How can a small protein hold on to a surface where oily side chains lie among negative charges? This site on a HEAT repeat domain-containing protein from Bacteroidales poses that problem: its helices mix leucines with aspartates and glutamates, which are costly to shield from water.

Target sequence: MNLKTQLSKRIGMNQVRQLLLHVGGDEKSIKELYDLIFEEDVTTSFQALWVCTHLNEEDNRLLFDKQNQLIDLVMNSTHTGQRRILLNVLCRQPVPEEFRTDFLDFCLERMMSKQELPATQMLCMKLAYEMCRHIPELLQEYRNLIEIMEPDLLSPAVRAVRRNIYKAITKKRGILKQ

Starting minibinder: MSKKPSEEEAKKIFEEIVNEFGFSEKLEAFVKTTAEFYVKTGNFEETVRLLLLLIKLVKIREAQ

The predicted pose of the binder on its target:
């Protein structure tokens, strides 16, 4: 199956399900899918990422050692939709204790940006929390930052995740389901 | 700050931060935090970035 040709054209959920059946459990096909994330054509990249968000737990682990490349891509992306879907993939990966400080800075800026989709703001808030939560002074500054967000001006998604992060801070828990 | 700073550049950055905040309780906490981060990671460049990020967050909060 030529994944590049299929993903370069707009696809729907039925085609995503068929692609998942084809690539599932096949390390070679998952590596090919991963490589398509980095294609210059944003449509191909976005749709490869969309398939990746549906990988089962075992297949998804094959992406974990590619985290730095995905971080570099999201920070350099000029495409609102591509950033959102990349952050979805990153939220399905473990956040290392030795996190990248440039990525933390990116997430902290983008969670406050009205230029980003509400889903992007929410995902940035989750990732930033996970990077900050083990360093008390950093967590305190993160908490101060979300405190200045006006709840009445926030989208429902951002307001809900802000509330859930306050709970996670109190319970000393992570916020990512991984 | 995107590249690995020399020891001299790092000293200058720290001096600028001290001049900005002075010797305050907050600066002491940030220095302790970044020193602990450096001990864990061994990464001086990331440690300097973390300190600058902490300072940036305080400035954002104070501008409110």
């Amino acid at each position: 199956m030529n994944l590049k040709t299929q993903l370069s054209k707009r696809i729907g959920m039925n085609q995503v399900r068929q692609l998942l059946l084809h690539v599932g459990g096949d390390e070679k096909s998952i590596k090919e899918l991963y490589d398509l994330i980095f294609e210059e054509d944003v449509t191909t990249s976005f749709q490869a990422l969309w398939v990746c968000t549906h990988l089962n737990e075992e297949d998804n682990r094959l992406l974990f050692d590619k985290q730095n490349q995905l971080i570099d891509l999201v920070m350099n992306s000029t495409h609102t939709g591509q950033r959102r879907i990349l952050l979805n993939v990153l939220c399905r990966q473990p956040v290392p204790e030795e996190f990248r400080t440039d990525f933390l800075d990116f997430c902290l800026e983008r969670m406050m940006s009205k230029q980003e989709l509400p889903a992007t703001q929410m995902l940035c808030m989750k990732l930033a929390y996970e990077m900050c939560r083990h360093i008390p002074e950093l967590l305190q500054e993160y908490r101060n930052l979300i405190e200045i967000m006006e709840p009445d001006l926030l989208s429902p998604a951002v307001r809900a995740v802000r509330r859930n992060i306050y709970k996670a801070i109190t319970k000393k828990r992570g916020i990512l389901k991984q | 700050m995107s590249k690995k700073p020399s020891e001299e550049e790092a000293k200058k950055i720290f001096e600028e931060i001290v001049n900005e905040f002075g010797f305050s309780e907050k600066l002491e906490a940030f220095v302790k935090t970044t020193a602990e981060f450096y001990v864990k990671t061994g990464n001086f460049e990331e440690t300097v970035r973390l300190l600058l990020l902490l300072i940036k967050l305080v400035k954002i909060r104070e501008a409110q």

All structures and outcomes here are computed, and none has been checked by experiment.

The binder has 64 residues, so every higher residue number below belongs to the target. Binder helix 3 lays Leu50, Leu53, Leu54 and Leu57 across a patch that includes target Leu104, Leu108 and Leu138, while helix 2 rests Phe37 against Phe99 and Ile135. Salt bridges join binder Lys56 to Asp105, and binder Lys26 and Arg61 to Glu141. Each candidate is built from and compared with the baseline, the best design so far.

## Candidate 1: Ser2Pro, Glu25Asp, Arg49Asn

Introducing Ser2Pro, Glu25Asp and Arg49Asn leaves predicted affinity about the same. Position 2, in a loop, and position 25, in helix 2, have no lasting contact with the target in either form. In helix 3, Arg49 only grazes target Thr101 and Asp102, while the shorter asparagine settles against Thr101. That brings no net benefit, and the baseline stays.

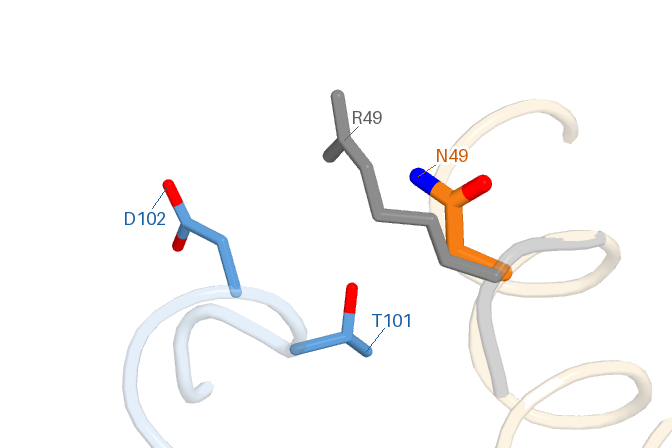
Arg49Asn, with the old side chain in gray, the new one in orange, and target Thr101 and Asp102 in blue. Each close-up shows one of several predicted models, with close polar atoms joined by dashes; some don't hold up in repeat predictions, and the text doesn't count them.

## Candidate 2: Lys40Arg, Thr41Arg, Ile60Asn

The form carrying Lys40Arg, Thr41Arg and Ile60Asn is predicted to grip the target far less tightly. In the baseline, Thr41 of helix 2 rests on target Glu98, Lys40 brushes it, and Ile60 of helix 3 skims Leu145 and Ile148. The candidate cannot be placed reliably on the target, so no new contacts explain the loss, and no single replacement can be blamed.

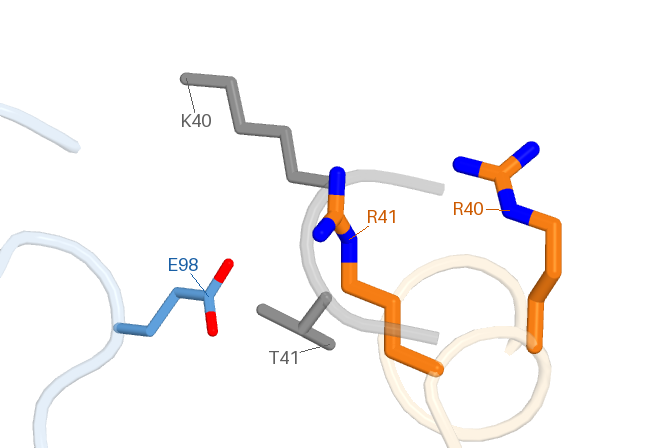
Thr41Arg and Lys40Arg near target Glu98, with the candidate laid onto the baseline's pose.

## Candidate 3: Thr41Val, Leu54Tyr, Lys56Pro

Should Thr41Val, Leu54Tyr and Lys56Pro be adopted, the target is expected to be held far more weakly. The original residues meet target Glu98, Leu138 and Asp105, respectively, and the candidate yields no trustworthy bound structure. Proline is a plausible culprit, since it removes a salt-bridging charge and tends to break helices, but its effect is not isolated.

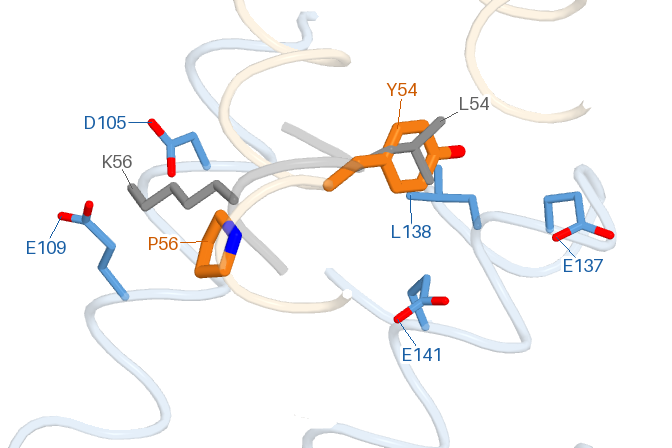
Leu54Tyr and Lys56Pro laid onto the baseline's pose, near target Asp105, Glu137, Leu138 and Glu141.

## Candidate 4: Leu57Ile

If Leu57Ile is introduced, predicted binding weakens. Isoleucine keeps leucine's contacts with target Leu108 and Glu141 and adds Leu145, while binder Phe30 picks up Glu137. These gains do not explain the loss. Branching next to the backbone may fit helix 3 less comfortably, and the starting design remains the baseline.

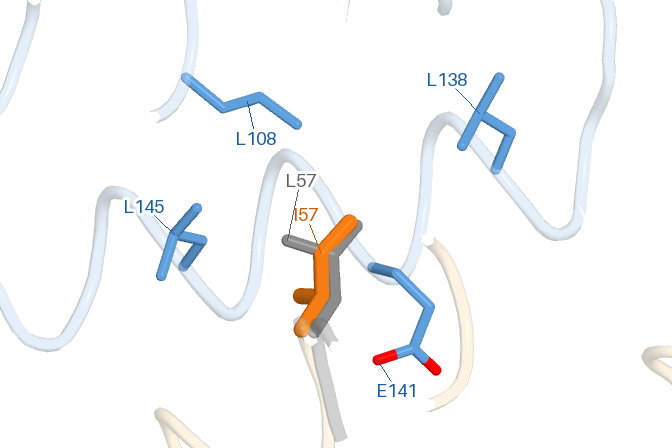
Leu57Ile among target Leu108, Leu138, Glu141 and Leu145.

## Candidate 5: Arg61Ser

If Arg61Ser were made, modelled binding would improve. Near the end of helix 3, arginine forms a salt bridge with target Glu141 and leans on Asn144, whereas serine hardly reaches either. Elsewhere, binder Leu53 gains contact with Thr101, Val58 with Glu141 and Ile60 with Leu145, although Thr41 leaves Glu98. The smaller residue may let the helix settle more closely in this design. Arg61Ser enters the baseline.

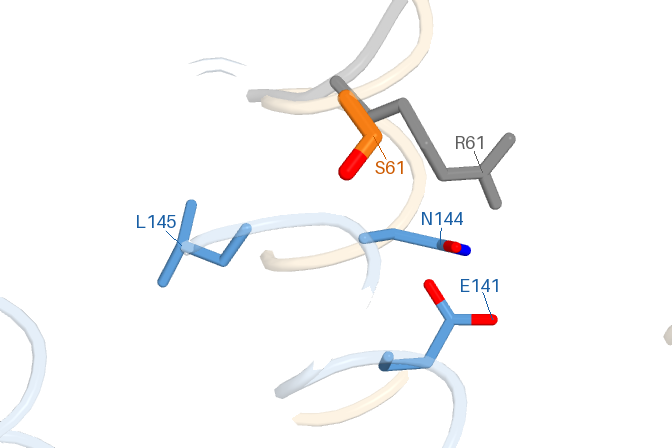
Arg61Ser beside target Glu141, Asn144 and Leu145.

## Candidate 6: Thr33Ile

Introducing Thr33Ile lowers predicted affinity. In helix 2, threonine lies against target Glu137; isoleucine keeps that contact and adds Ile135. One possible reason for the loss is that a hydroxyl suits the neighboring carboxylate better than a larger hydrocarbon does. Threonine stays.

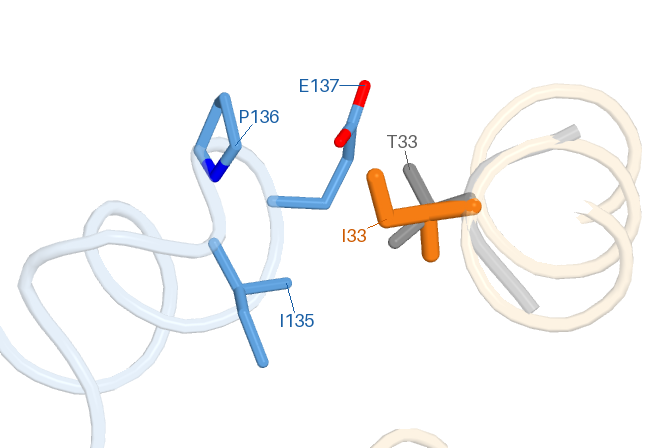
Thr33Ile beside target Ile135, Pro136 and Glu137.

## Candidate 7: Leu57Met

The Leu57Met form is predicted to grip the target more tightly. Leucine touches target Leu108 and Glu141, while methionine also reaches Leu138, Tyr142 and Leu145. Binder Leu54 gains contact with Glu141, and Ser61 with Asn144. A long, flexible, unbranched side chain seems to fill this space better than either leucine or isoleucine. Leu57Met joins Arg61Ser in the baseline.

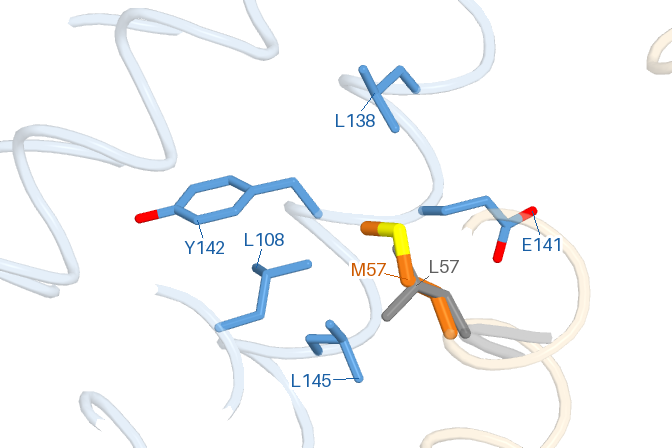
Leu57Met among target Leu108, Leu138, Glu141, Tyr142 and Leu145.

## Candidate 8: Leu53Phe

Should Leu53Phe be adopted, the computed hold on the target becomes far weaker. Leu53 sits in the middle of helix 3, against target Thr101, Leu104, Asp105 and Leu108. With phenylalanine, no dependable arrangement of the complex emerges, which suggests that a rigid ring does not fit where leucine does.

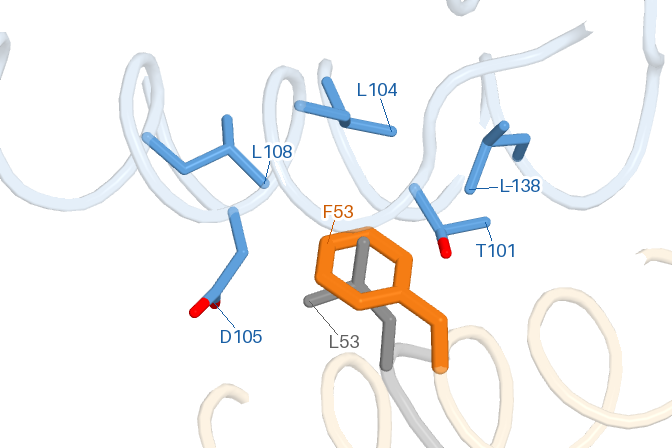
Leu53Phe among target Thr101, Leu104, Asp105, Leu108 and Leu138.

## Candidate 9: Arg49Lys

If Arg49Lys is introduced, binding is expected to stay about the same. Both side chains are long and positive, and both lie against target Thr101, so they probably do the same job. The baseline keeps arginine.

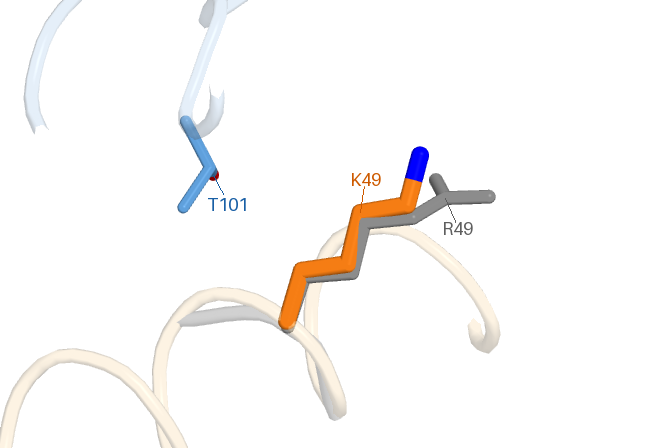
Arg49Lys beside target Thr101.

## Candidate 10: Leu54Tyr

If Leu54Tyr were made alone, predicted binding would be essentially untouched. Tyrosine retains leucine's contacts with target Leu138 and Glu141 and adds Glu137. Around it, gains and losses appear to cancel: binder Thr33 gains a hydrogen bond to Glu137, for example, while Ala29 loses Glu137 and Phe30 loses Glu141. Leucine stays. This tolerance adds to the suspicion on proline in candidate 3, though the baseline has since changed.

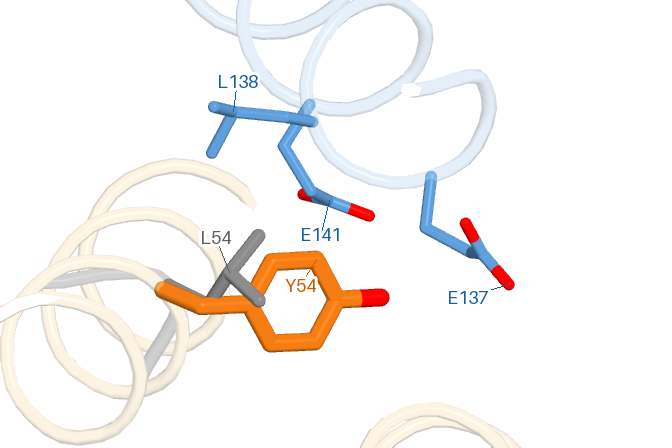
Leu54Tyr beside target Glu137, Leu138 and Glu141.

## Candidate 11: Gln64Tyr

Introducing Gln64Tyr keeps modelled affinity about level. The binder's terminal residue rests on target Ile148 either way, and the aromatic ring finds no additional partner. The replacement is not carried forward.

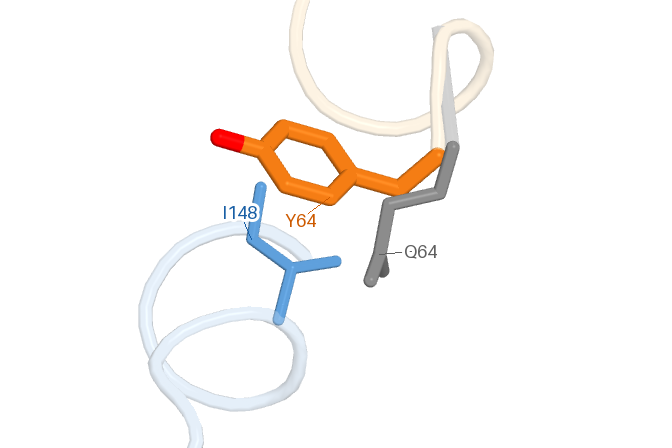
Gln64Tyr beside target Ile148.

## Candidate 12: Lys26Tyr, Tyr38Phe, Leu54Ile

The form with Lys26Tyr, Tyr38Phe and Leu54Ile is predicted to grip far less tightly. Tyrosine at 26 gives up the salt bridge to target Glu141. Isoleucine at 54 keeps Leu138 but loses Glu141, which binder Phe30 also leaves. Position 38 has no steady partner before or after. The shared retreat from Glu141 is a likely cause, although the replacements cannot be judged separately.

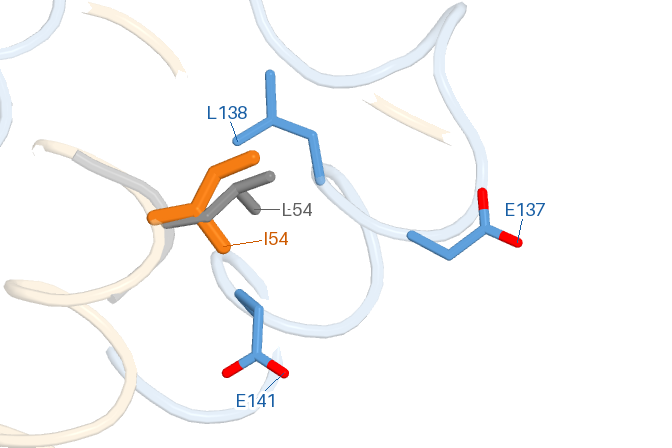
Leu54Ile beside target Glu137, Leu138 and Glu141.

## Candidate 13: Met57Leu, Ser61Arg, Glu62Lys

Should Met57Leu, Ser61Arg and Glu62Lys be adopted, the target is expected to be held far more weakly. Arg61 recovers its salt bridge to target Glu141, and binder Lys26 gains one to Glu137. However, position 57 loses Leu138, Tyr142 and Leu145, and binder Leu54, Val58 and Ile60 also shed contacts. Position 62 stays out of the interface. Both earlier improvements are undone, and the added charge pairs apparently cannot repay the lost packing.

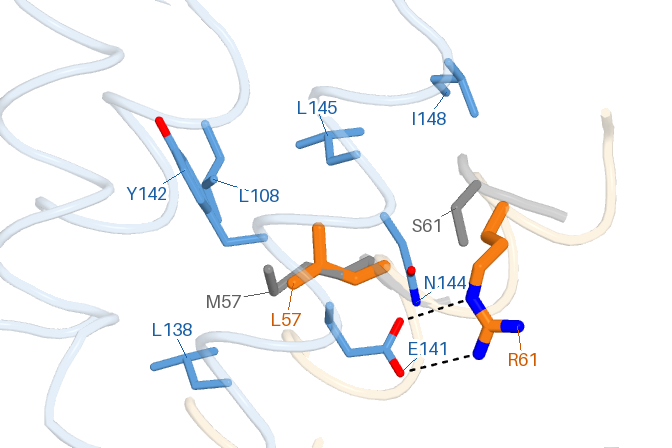
Met57Leu and Ser61Arg with target Leu108, Leu138, Glu141, Tyr142, Asn144 and Leu145.

## Candidate 14: Lys56Asp

If Lys56Asp is introduced, predicted binding weakens sharply. Lysine pairs with target Asp105, whereas aspartate finds no stable partner. The charge reversal removes an attraction and probably adds repulsion. New contacts with target Thr101 from binder Phe37, Glu46 and Arg49 do not compensate, so lysine stays.

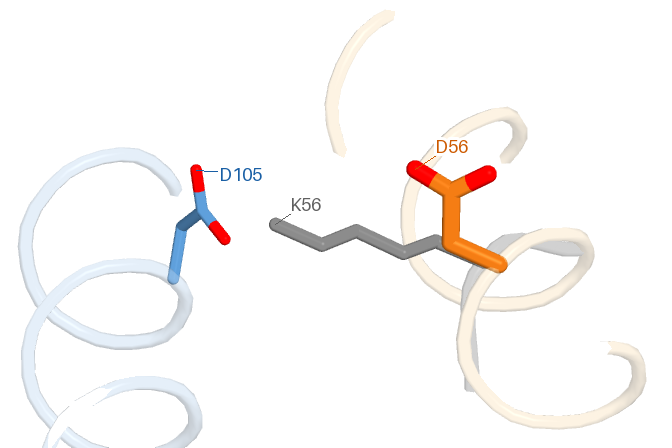
Lys56Asp near target Asp105.

## Candidate 15: Ser61Thr

If Ser61Thr were made, computed binding would hardly change. Serine rests on target Asn144 in this baseline, while threonine only brushes Asn144, Leu145 and Ile148. The serine contact therefore seems to contribute little. The baseline is unchanged.

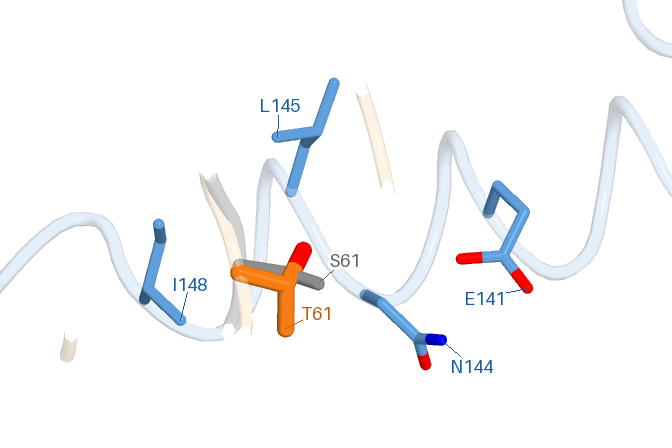
Ser61Thr near target Glu141, Asn144, Leu145 and Ile148.

## Candidate 16: Phe23Leu, Leu27Lys, Thr34Ser

Introducing Phe23Leu, Leu27Lys and Thr34Ser raises predicted affinity. Position 23 lies in a loop and the others in helix 2, and none steadily touches the target before or after. Binder Ser61 loses its contact with Asn144, so the contacts do not explain the gain. An effect on the binder's fold or overall charge is possible. All three enter the baseline together.

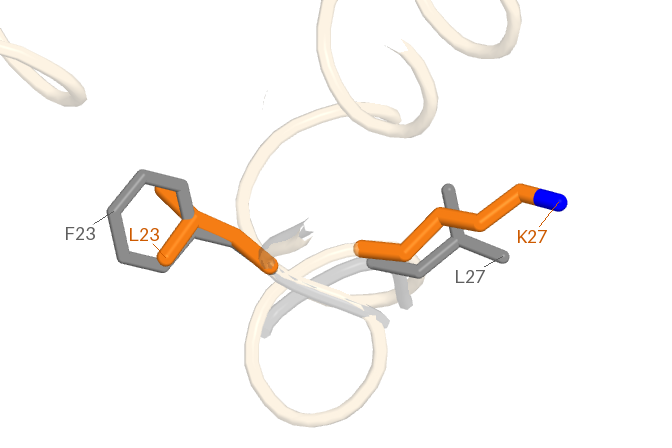
Phe23Leu and Leu27Lys, with no target residue close enough to be drawn.

## Candidate 17: Ser61Arg

The Ser61Arg form is predicted to grip about as tightly as the baseline. Where serine only grazes the surface, arginine forms a salt bridge with target Glu141 and lies against Asn144 and Ile148. Binder Phe30 gains Glu137, but Val58 loses Glu141. Serine stays, although its earlier advantage seems to depend on the rest of the sequence.

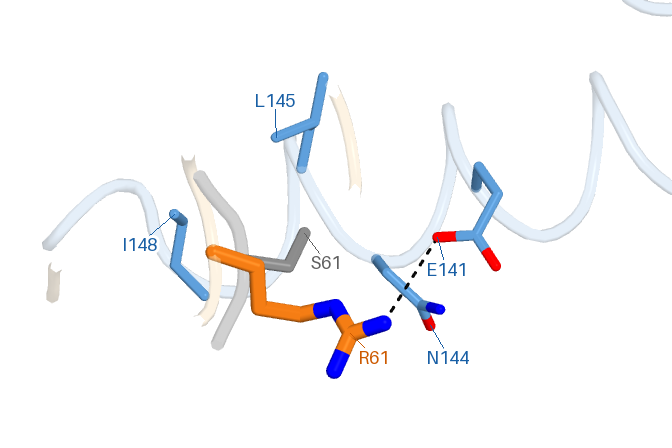
Ser61Arg near target Glu141, Asn144, Leu145 and Ile148.

## Candidate 18: Leu53Trp

Should Leu53Trp be adopted, the modelled hold on the target becomes far weaker. Leucine nestles among target Thr101, Leu104, Asp105 and Leu108, but the tryptophan form has no credible placement. As with phenylalanine, excess bulk is the likely reason, and leucine stays.

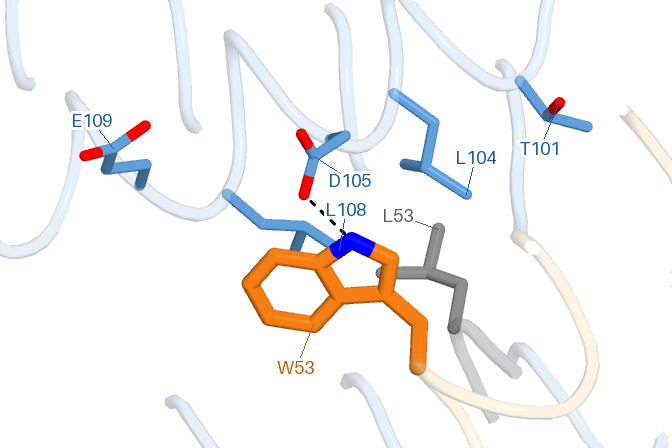
Leu53Trp among target Thr101, Leu104, Asp105, Leu108 and Glu109.

## The resulting design

The best design is candidate 16, which carries Phe23Leu, Leu27Lys, Thr34Ser, Leu57Met and Arg61Ser. It is predicted to bind far better than the start, with a confidently modelled interface.

Final sequence: MSKKPSEEEAKKIFEEIVNEFGLSEKKEAFVKTSAEFYVKTGNFEETVRLLLLLIKMVKISEAQ

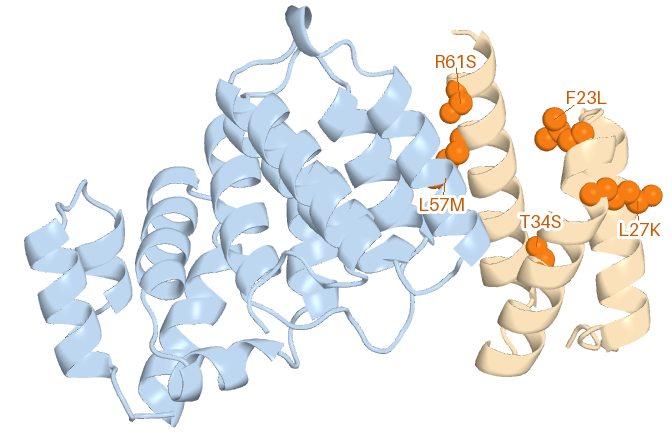
The final complex, with the target in pale blue, the binder in pale orange, and side chains that differ from the start as orange spheres.

## What this target wants

The predictions favor a closely fitted hydrophobic face on helix 3, bordered by positive charges. At binder position 53 they favor leucine over aromatic rings, and at 57 a flexible methionine that reaches target Leu138, Tyr142 and Leu145. Position 54 accepts leucine or tyrosine, both of which cover Leu138 and Glu141. Lysine is favored at 56, opposite Asp105, and probably at 26, opposite Glu141, although that position changes only in combination. Binder Phe37 and Leu50 add hydrophobic contacts and Glu46 hydrogen bonds to Thr101, but alternatives there are untested.

The edges are more forgiving: arginine or lysine serves at 49, and glutamine or tyrosine at 64. Serine at 61 is predicted to match or beat arginine, depending on its surroundings. The replacements at 23, 27 and 34 are favored as a group.

The predictions argue against aromatic bulk at 53, a negative charge or probably proline at 56, isoleucine at 33 or 57, and combinations that strip contacts from target Glu141. An extra contact is not enough on this surface; the side chain's shape and charge also have to suit its position.